Mutating a nanobody against an Hpt domain-containing protein

The target was the Hpt domain-containing protein from Desulfobacca acetoxidans: MDIEAMARELGLERDEFLEILALFLEAGWQDLTALETEFRRGAFEAAAAAAHSLKGAALNLGLQDIASQARQLEQAAKNASLEGVAGRLTSLGEQLRHLGRLAEIQQST

The starting nanobody, numbered sequentially rather than by an antibody scheme, was: QVQLQESGGGLVQAGGSLRLSCAASGNIFSDYLTGWYRQAPGKEREFVAAINVDDNTKYADSVKGRFTISRDNAKNTVYLQMNSLKPEDTAVYYCASDLGGYWGQGTQVTVSS

Backbone model:
């Protein structure tokens, strides 16, 4: 999905969406870092909270794949489950990097 | 790459005890959540117990009061002490660490009635 399609889905001008996307990426990287750190050390409540925050922010922007991965990590933290956790964290990192590249390309005008 | 190796499984009568060990090839247990999981034939793998970096522990309801997880950082080993074993505890037991990126091959625990 491209930037203009995403903005249109939310009823936003392109520049408005890029501003919100930049805020999402900043907060999203903080949430992903906290999620990995807290899950790795077994701080399950903090890990679940970081995953919940990332899920909510992703849903607000229509980023359903990110929201789905964050939901699974939230549930894994609540259940103390390690099944699939490392792979989902890697996938989330790749998705955030991809969105960052898209946002940078769209800002060169 | 960290390798995890479980040991200490076997056949035991109901009411008996076993101690499982999880040895790591690297010094990781002071820095990572480590847990025990089990899988009975035809069932999904389920959580049993975990110990975090601060020595806080978590247990599945089915094993509370009977199982104890502990860590010996000097030996780079995590243990699962299993007391008052029941036939429903029969499963392959796995330890996992490194965010579930690595699982050992498991150790069989069989509890006869």
């Amino acid at each position: 999905m491209d930037i203009e399609a995403m903005a249109r889905e939310l009823g936003l001008e392109r520049d408005e969406f890029l501003e919100i996307l930049a805020l999402f990426l900043e907060a999203g990287w903080q949430d992903l870092t906290a999620l990995e750190t807290e899950f790795r050390r077994g701080a399950f409540e903090a890990a679940a909270a970081a995953a919940h925050s990332l899920k909510g922010a992703a849903l607000n922007l229509g980023l359903q794949d990110i929201a789905s991965q964050a939901r699974q990590l939230e549930q894994a933290a609540k259940n103390a489950s390690l099944e699939g956790v490392a792979g989902r964290l890697t996938s989330l990192g790749e998705q955030l990097r991809h969105l960052g590249r898209l946002a940078e390309i769209q800002q060169s005008t | 790459q960290v390798q995890l190796q479980e040991s200490g499984g076997g056949l035991v009568q109901a009411g008996g005890s076993l101690r499982l060990s999880c040895a790591a090839s690297g010094n990781i247990f002071s820095d990572y959540l480590t847990g025990w999981y089990r899988q009975a034939p035809g069932k999904e793998r389920e959580f049993v117990a975990a110990i975090n970096v601060d020595d806080n522990t978590k247990y599945a309801d089915s094993v509370k009061g009977r199982f104890t997880i502990s860590r010996d950082n000097a030996k780079n080993t995590v243990y699962l002490q299993m007391n008052s074993l029941k036939p429903e505890d029969t499963a392959v037991y796995y330890c996992a660490s490194d965010l579930g990126g690595y699982w050992g091959q498991g150790t069989q625990v069989t509890v006869s009635s």

All structures and binding outcomes here are predictions from modelled complexes, not measurements.

The starting design served as the first template, and the first variant was N52R+G101A. In CDR2, Asn52 lay against target Gly42 and hydrogen-bonded to its backbone, while Gly101 in CDR3 only grazed target Ala86. Predicted binding was reduced. The complex could not be modelled reliably, though a long arginine may fit poorly where a short amide met the backbone.

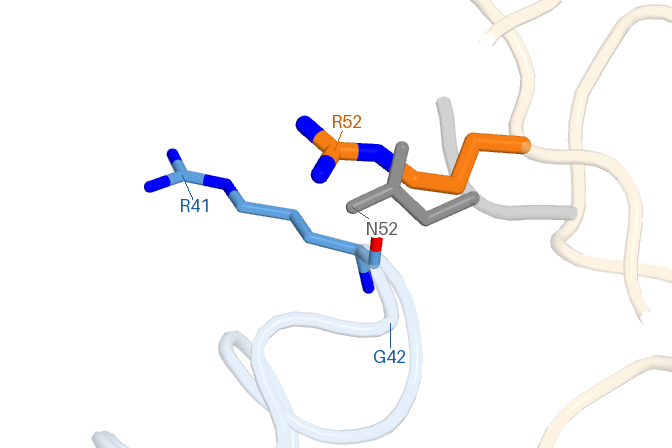
N52R near target Arg41 and Gly42, with the old side chain gray, the new one orange and target residues blue. In every panel, a dashed line is a polar contact in that particular model; a bond that most other predictions lack is treated as absent in the text.

L33I changed a CDR1 leucine that rested on target Gly42 and Phe44 and shared a backbone hydrogen bond with Arg40. The modelled interaction got weaker. No dependable pose emerged to explain why so conservative a change mattered.

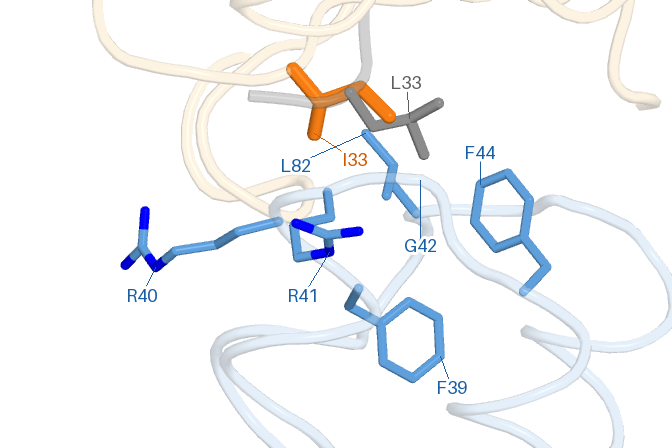
L33I beside target Arg40, Gly42 and Phe44.

D31Y+D98E altered two aspartates near target Arg40: Asp31 in CDR1 brushed it, and Asp98 in CDR3 formed a salt bridge with it. The pair was predicted to impair binding, and the pose was uncertain. Glutamate keeps the charge, so either its extra length or the bulky tyrosine may have been responsible.

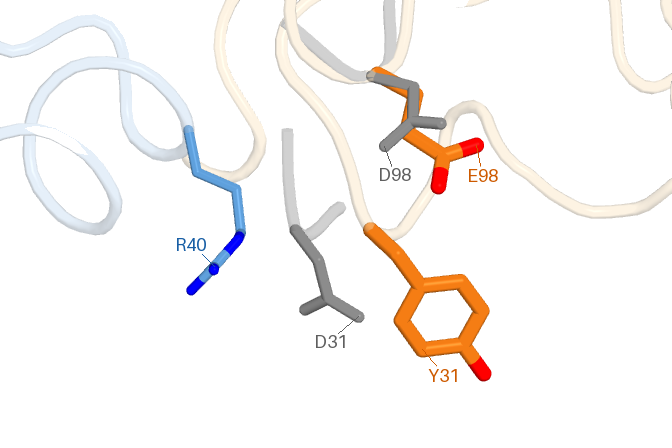
D31Y+D98E with target Arg40.

L33M returned to the leucine over target Gly42 and Phe44. Predicted binding was reduced. Methionine is also hydrophobic, though more flexible, and without a trustworthy pose the cause remained open.

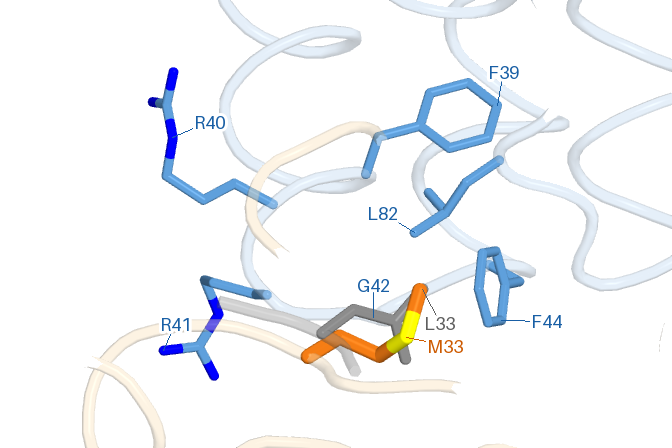
L33M among target Arg40, Gly42 and Phe44.

D98G+L99I replaced the aspartate paired with target Arg40 and its CDR3 neighbour. Leu99 sat against target Phe39, Arg40, Val85, Ala86 and Leu89, with a backbone hydrogen bond to Ala86. The modelled interaction weakened, and the binder's placement was unclear. Glycine cannot form the salt bridge, but isoleucine may also have contributed.

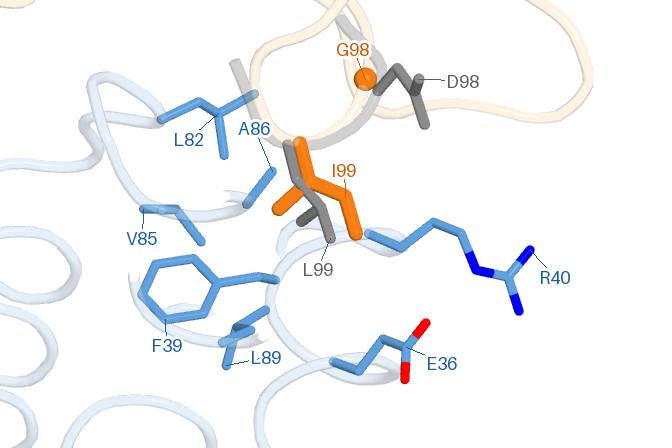
D98G+L99I near target Phe39, Arg40, Val85, Ala86 and Leu89.

Y32K+D98A changed the CDR1 tyrosine lying against target Arg40, along with the aspartate bridging to it. Predicted binding was sharply reduced. There was no reliable pose, but removing a negative charge and adding a positive one beside an arginine was plausibly unfavorable.

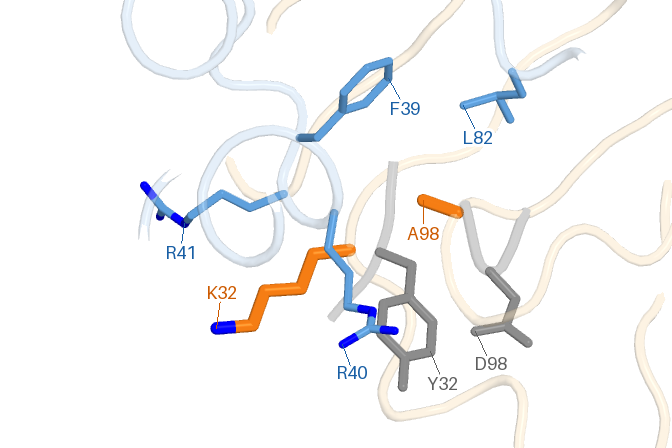
Y32K+D98A laid onto the template's pose, near target Arg40 and Arg41.

F29L+L99V combined a CDR1 position lacking steady target contact with the leucine on the target's Phe39 and Leu89 patch. Predicted binding improved, and this variant became the template. Val99 gave up target Val85 but kept the other contacts, while binder Leu33 reached target Leu82. Leu29 still made no steady contact. A smaller hydrophobic residue at 99 may have let the binder settle closer, although neither mutation was tested alone.

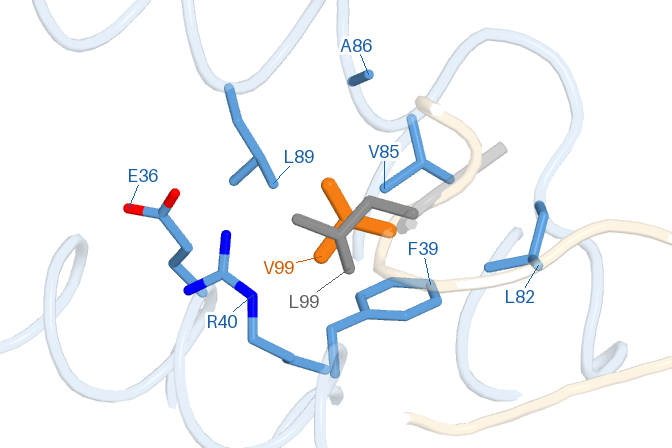
L99V with target Phe39, Arg40, Ala86 and Leu89.

L33M+V53L changed Leu33, now on target Gly42, Phe44 and Leu82, and CDR2 Val53, which touched target Arg41 and shared a backbone hydrogen bond with it. The modelled interaction got weaker. Met33 added packing on Arg40 and Arg41, but Leu53 lost the hydrogen bond and hardly reached Arg41. Binder Asp54 lost its salt bridge to Arg41, and Asn52 and Lys58 lost packing on Gly42 and Phe44, respectively, suggesting that CDR2 had loosened.

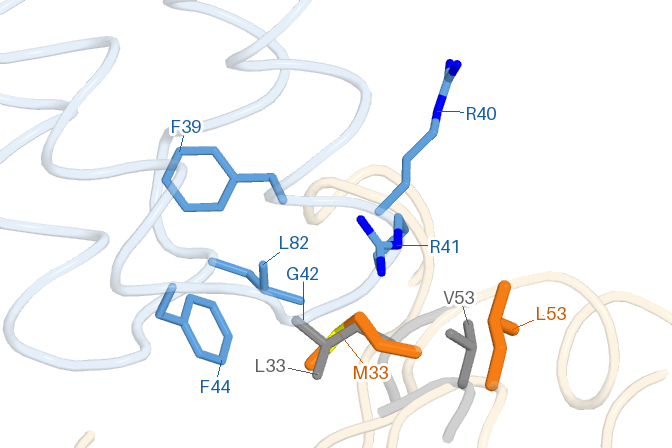
L33M+V53L near target Arg40, Arg41, Gly42, Phe44 and Leu82.

D98N altered only the aspartate paired with target Arg40. It was predicted to impair binding severely, and no convincing pose was found. Asparagine has nearly the same shape without the charge, so the salt bridge probably mattered greatly.

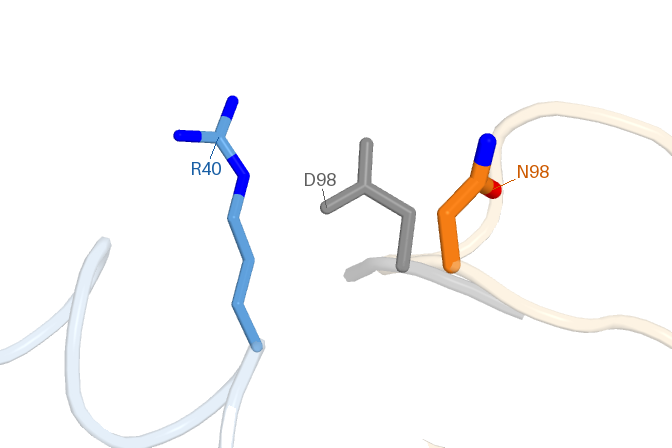
D98N beside target Arg40.

L33F put an aromatic ring in place of the leucine on target Gly42, Phe44 and Leu82. The modelled interaction got stronger, and the mutation was carried into the template. Phe33 kept the earlier contacts and added packing on target Phe39, Arg40 and Arg41. Binder Ala50 also met Phe44, and Val99 met Val85. The broader packing apparently outweighed losing Val99's contacts with target Ala86 and the salt bridge from framework Arg45 to target Glu83.

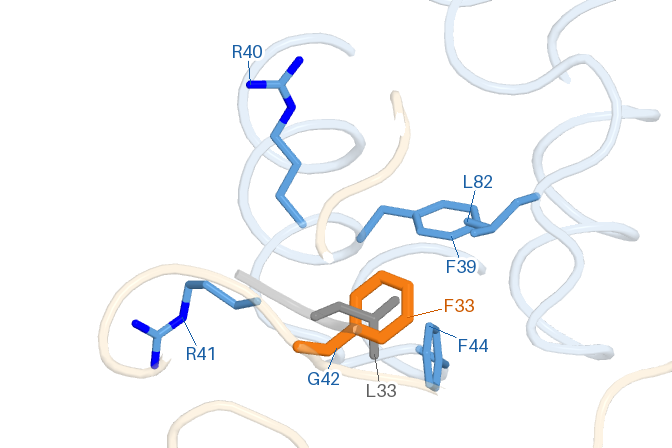
L33F among target Phe39, Arg40, Arg41, Gly42, Phe44 and Leu82.

T34S+G101R changed a CDR1 and a CDR3 residue, neither in steady contact with the target. Predicted binding fell steeply. Ser34 made no steady contact either, while Arg101 formed a salt bridge with target Glu36 but approached the like-charged Arg40. The Glu83 and Ala86 contacts returned, yet Phe33 left target Arg41, and Ala50 and Lys58 left Phe44. Repulsion or lost packing may have been too much for this template.

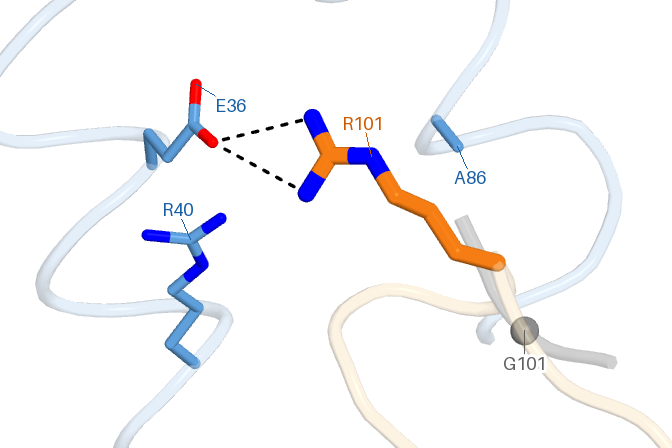
G101R near target Glu36, Arg40 and Ala86, with the old binder laid onto the new pose.

F33V+K58Y replaced the broadly packed Phe33 and the CDR2 lysine lying on target Phe44 and Ala80. Together they were predicted to improve binding, and they entered the template. Val33 retained Gly42, Phe44, Leu82 and the backbone bond to Arg40, while Tyr58 kept the lysine's partners. Framework Tyr37 moved its hydrogen bond from the backbone of target Ala80 to that of Leu82 and gained Ser81. Arg45 regained Glu83, though Ala50 and Val99 lost Phe44 and Val85, respectively. A ring at 58 may suit Phe44 better than lysine, but its effect was not isolated.

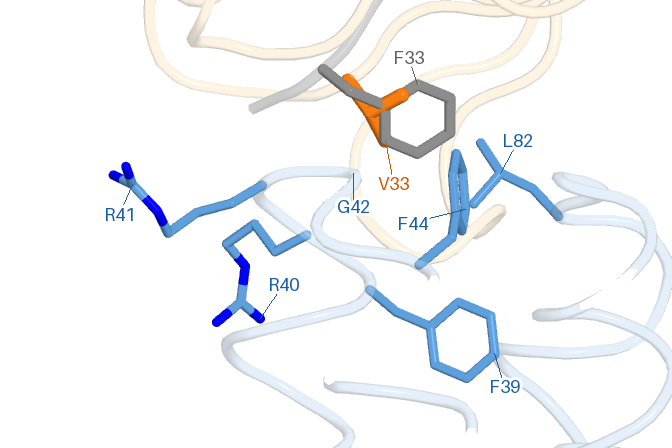
F33V with target Arg40, Gly42, Phe44 and Leu82.

Y32S+A96I changed the tyrosine on target Arg40 and a CDR3 alanine that only skimmed target Leu82. The modelled interaction became much weaker. Ile96 packed against Leu82, but Ser32 scarcely reached Arg40, and framework Phe47 and Trp103 lost target Ser81 and Glu83, respectively. Serine may have been too small, or isoleucine may have pushed the framework away.

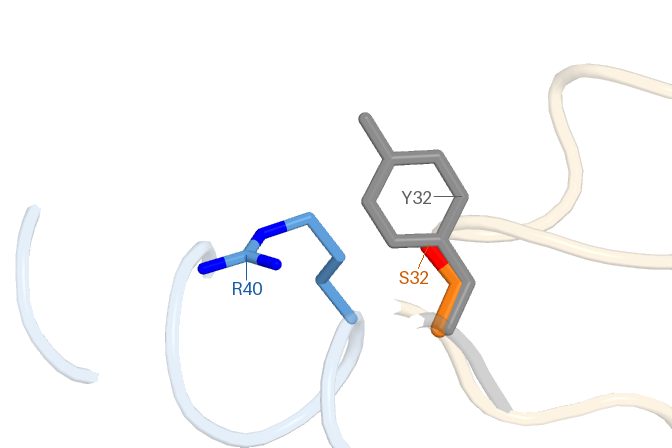
Y32S beside target Arg40.

Y32V+S97D paired another replacement of that tyrosine with a change to CDR3 Ser97, which lightly touched target Leu82. Predicted binding was reduced. Both new residues lay against Arg40, and Asp97 formed a salt bridge with it. However, the pose shifted, taking Val33 off target Phe44 and Leu82 and Tyr37 off Ser81. The added charge pair may have come at the expense of hydrophobic packing.

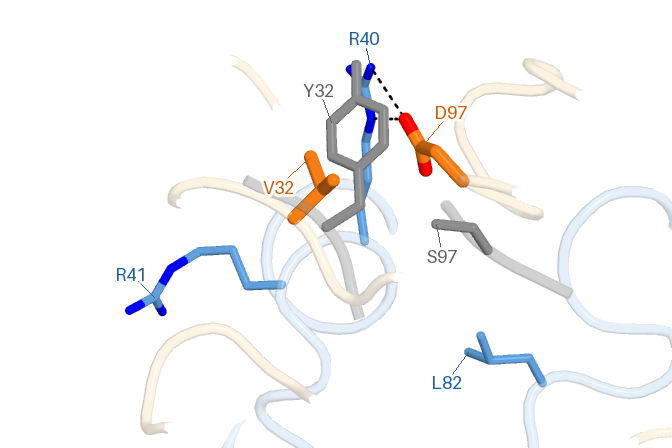
Y32V+S97D near target Arg40, Arg41 and Leu82.

Y32V+T34S again replaced the tyrosine on target Arg40, this time with the noncontacting Thr34. Predicted binding was essentially unchanged, and the template was kept. Val32 maintained the Arg40 packing, although Tyr37 lost its packing on target Leu82. A ring at 32 therefore seemed dispensable, pointing to Asp97 as the likelier problem in the preceding variant.

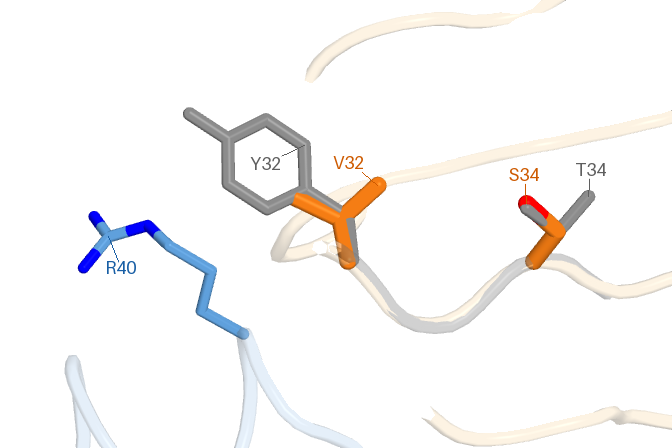
Y32V+T34S with target Arg40.

T34S+G101R was then applied to the current template, where Thr34 had no steady contact and Gly101 grazed target Ala86. The modelled interaction stayed about the same, so the pair was not adopted. Arg101 again bridged to target Glu36 close to Arg40, but the surrounding packing survived. The earlier penalty apparently depended on the template rather than on repulsion alone.

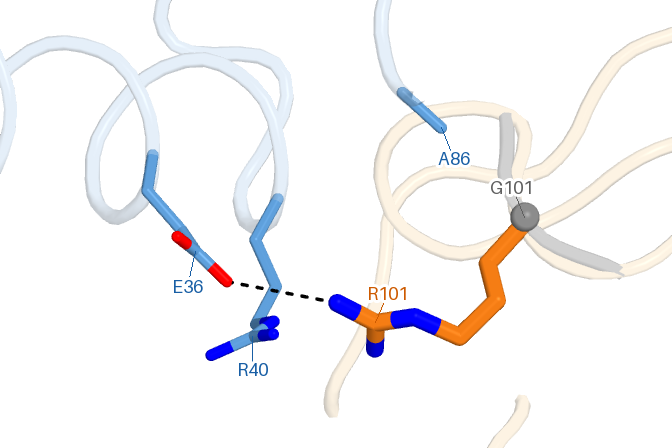
G101R near target Glu36, Arg40 and Ala86.

Y32R+G100I changed the tyrosine on target Arg40 and a CDR3 glycine that brushed target Leu82 and Ala86. The pair was predicted to impair binding. Arg32 still lay against Arg40, Ile100 only grazed Ala86, and Tyr58 gained a hydrogen bond to target Glu45. Val99 lost its Arg40 packing and its backbone bond to Ala86, and Tyr37 left Ser81. Replacing the flexible glycine may have distorted CDR3, though the added positive charge could also have hurt.

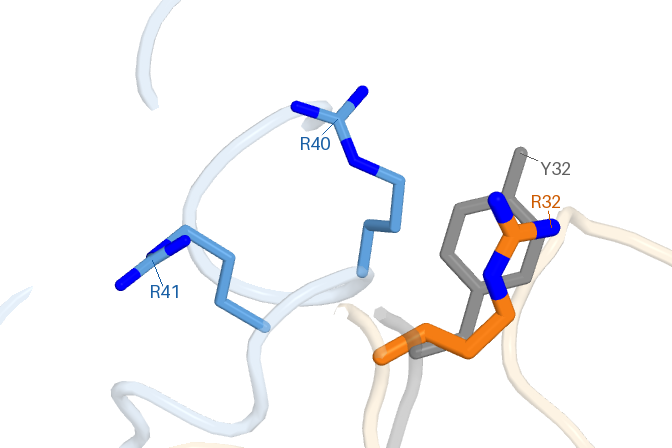
Y32R near target Arg40 and Arg41.

The best design carried F29L, L33V, K58Y and L99V. Its predicted binding was greatly improved over the start, with moderate confidence in the modelled interface. Its sequence was: QVQLQESGGGLVQAGGSLRLSCAASGNILSDYVTGWYRQAPGKEREFVAAINVDDNTYYADSVKGRFTISRDNAKNTVYLQMNSLKPEDTAVYYCASDVGGYWGQGTQVTVSS

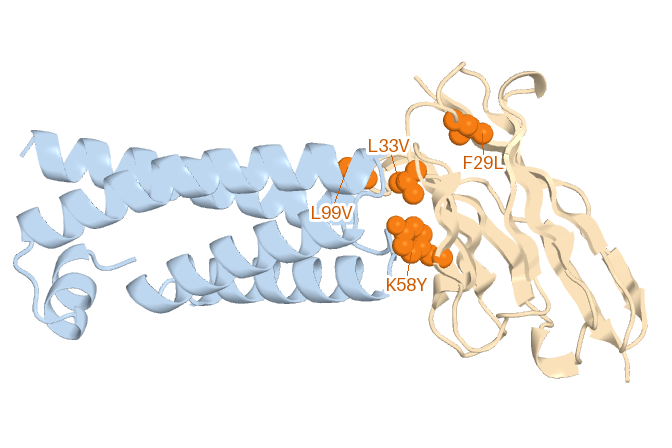
The final complex, with the target pale blue, the binder pale orange and side chains differing from the start as orange spheres.

The predictions favor a binder that meets target Arg40 with aspartate at 98 and an uncharged packing residue, tyrosine or valine, at 32. They favor valine at 99 against target Phe39, Ala86 and Leu89, and a hydrophobic residue at 33 over Gly42, Phe44 and Leu82. Size alone did not decide position 33: phenylalanine helped, as did valine together with Tyr58 on target Phe44 and Ala80, whereas isoleucine and methionine did not. Binder Asn52 and Val53 held the backbone of target Gly42 and Arg41, while framework Tyr37, Arg45, Phe47 and Trp103 covered the loop from Ala80 to Glu83.

Above all, the predictions argue against replacing Asp98. With less certainty, since these mutations came in pairs, they disfavor serine or a positive charge at 32 and bulkier residues at 52, 53, 96 and 100. Extra salt bridges from 97 or 101 brought no predicted gain, and preserving the existing packing appeared to matter more.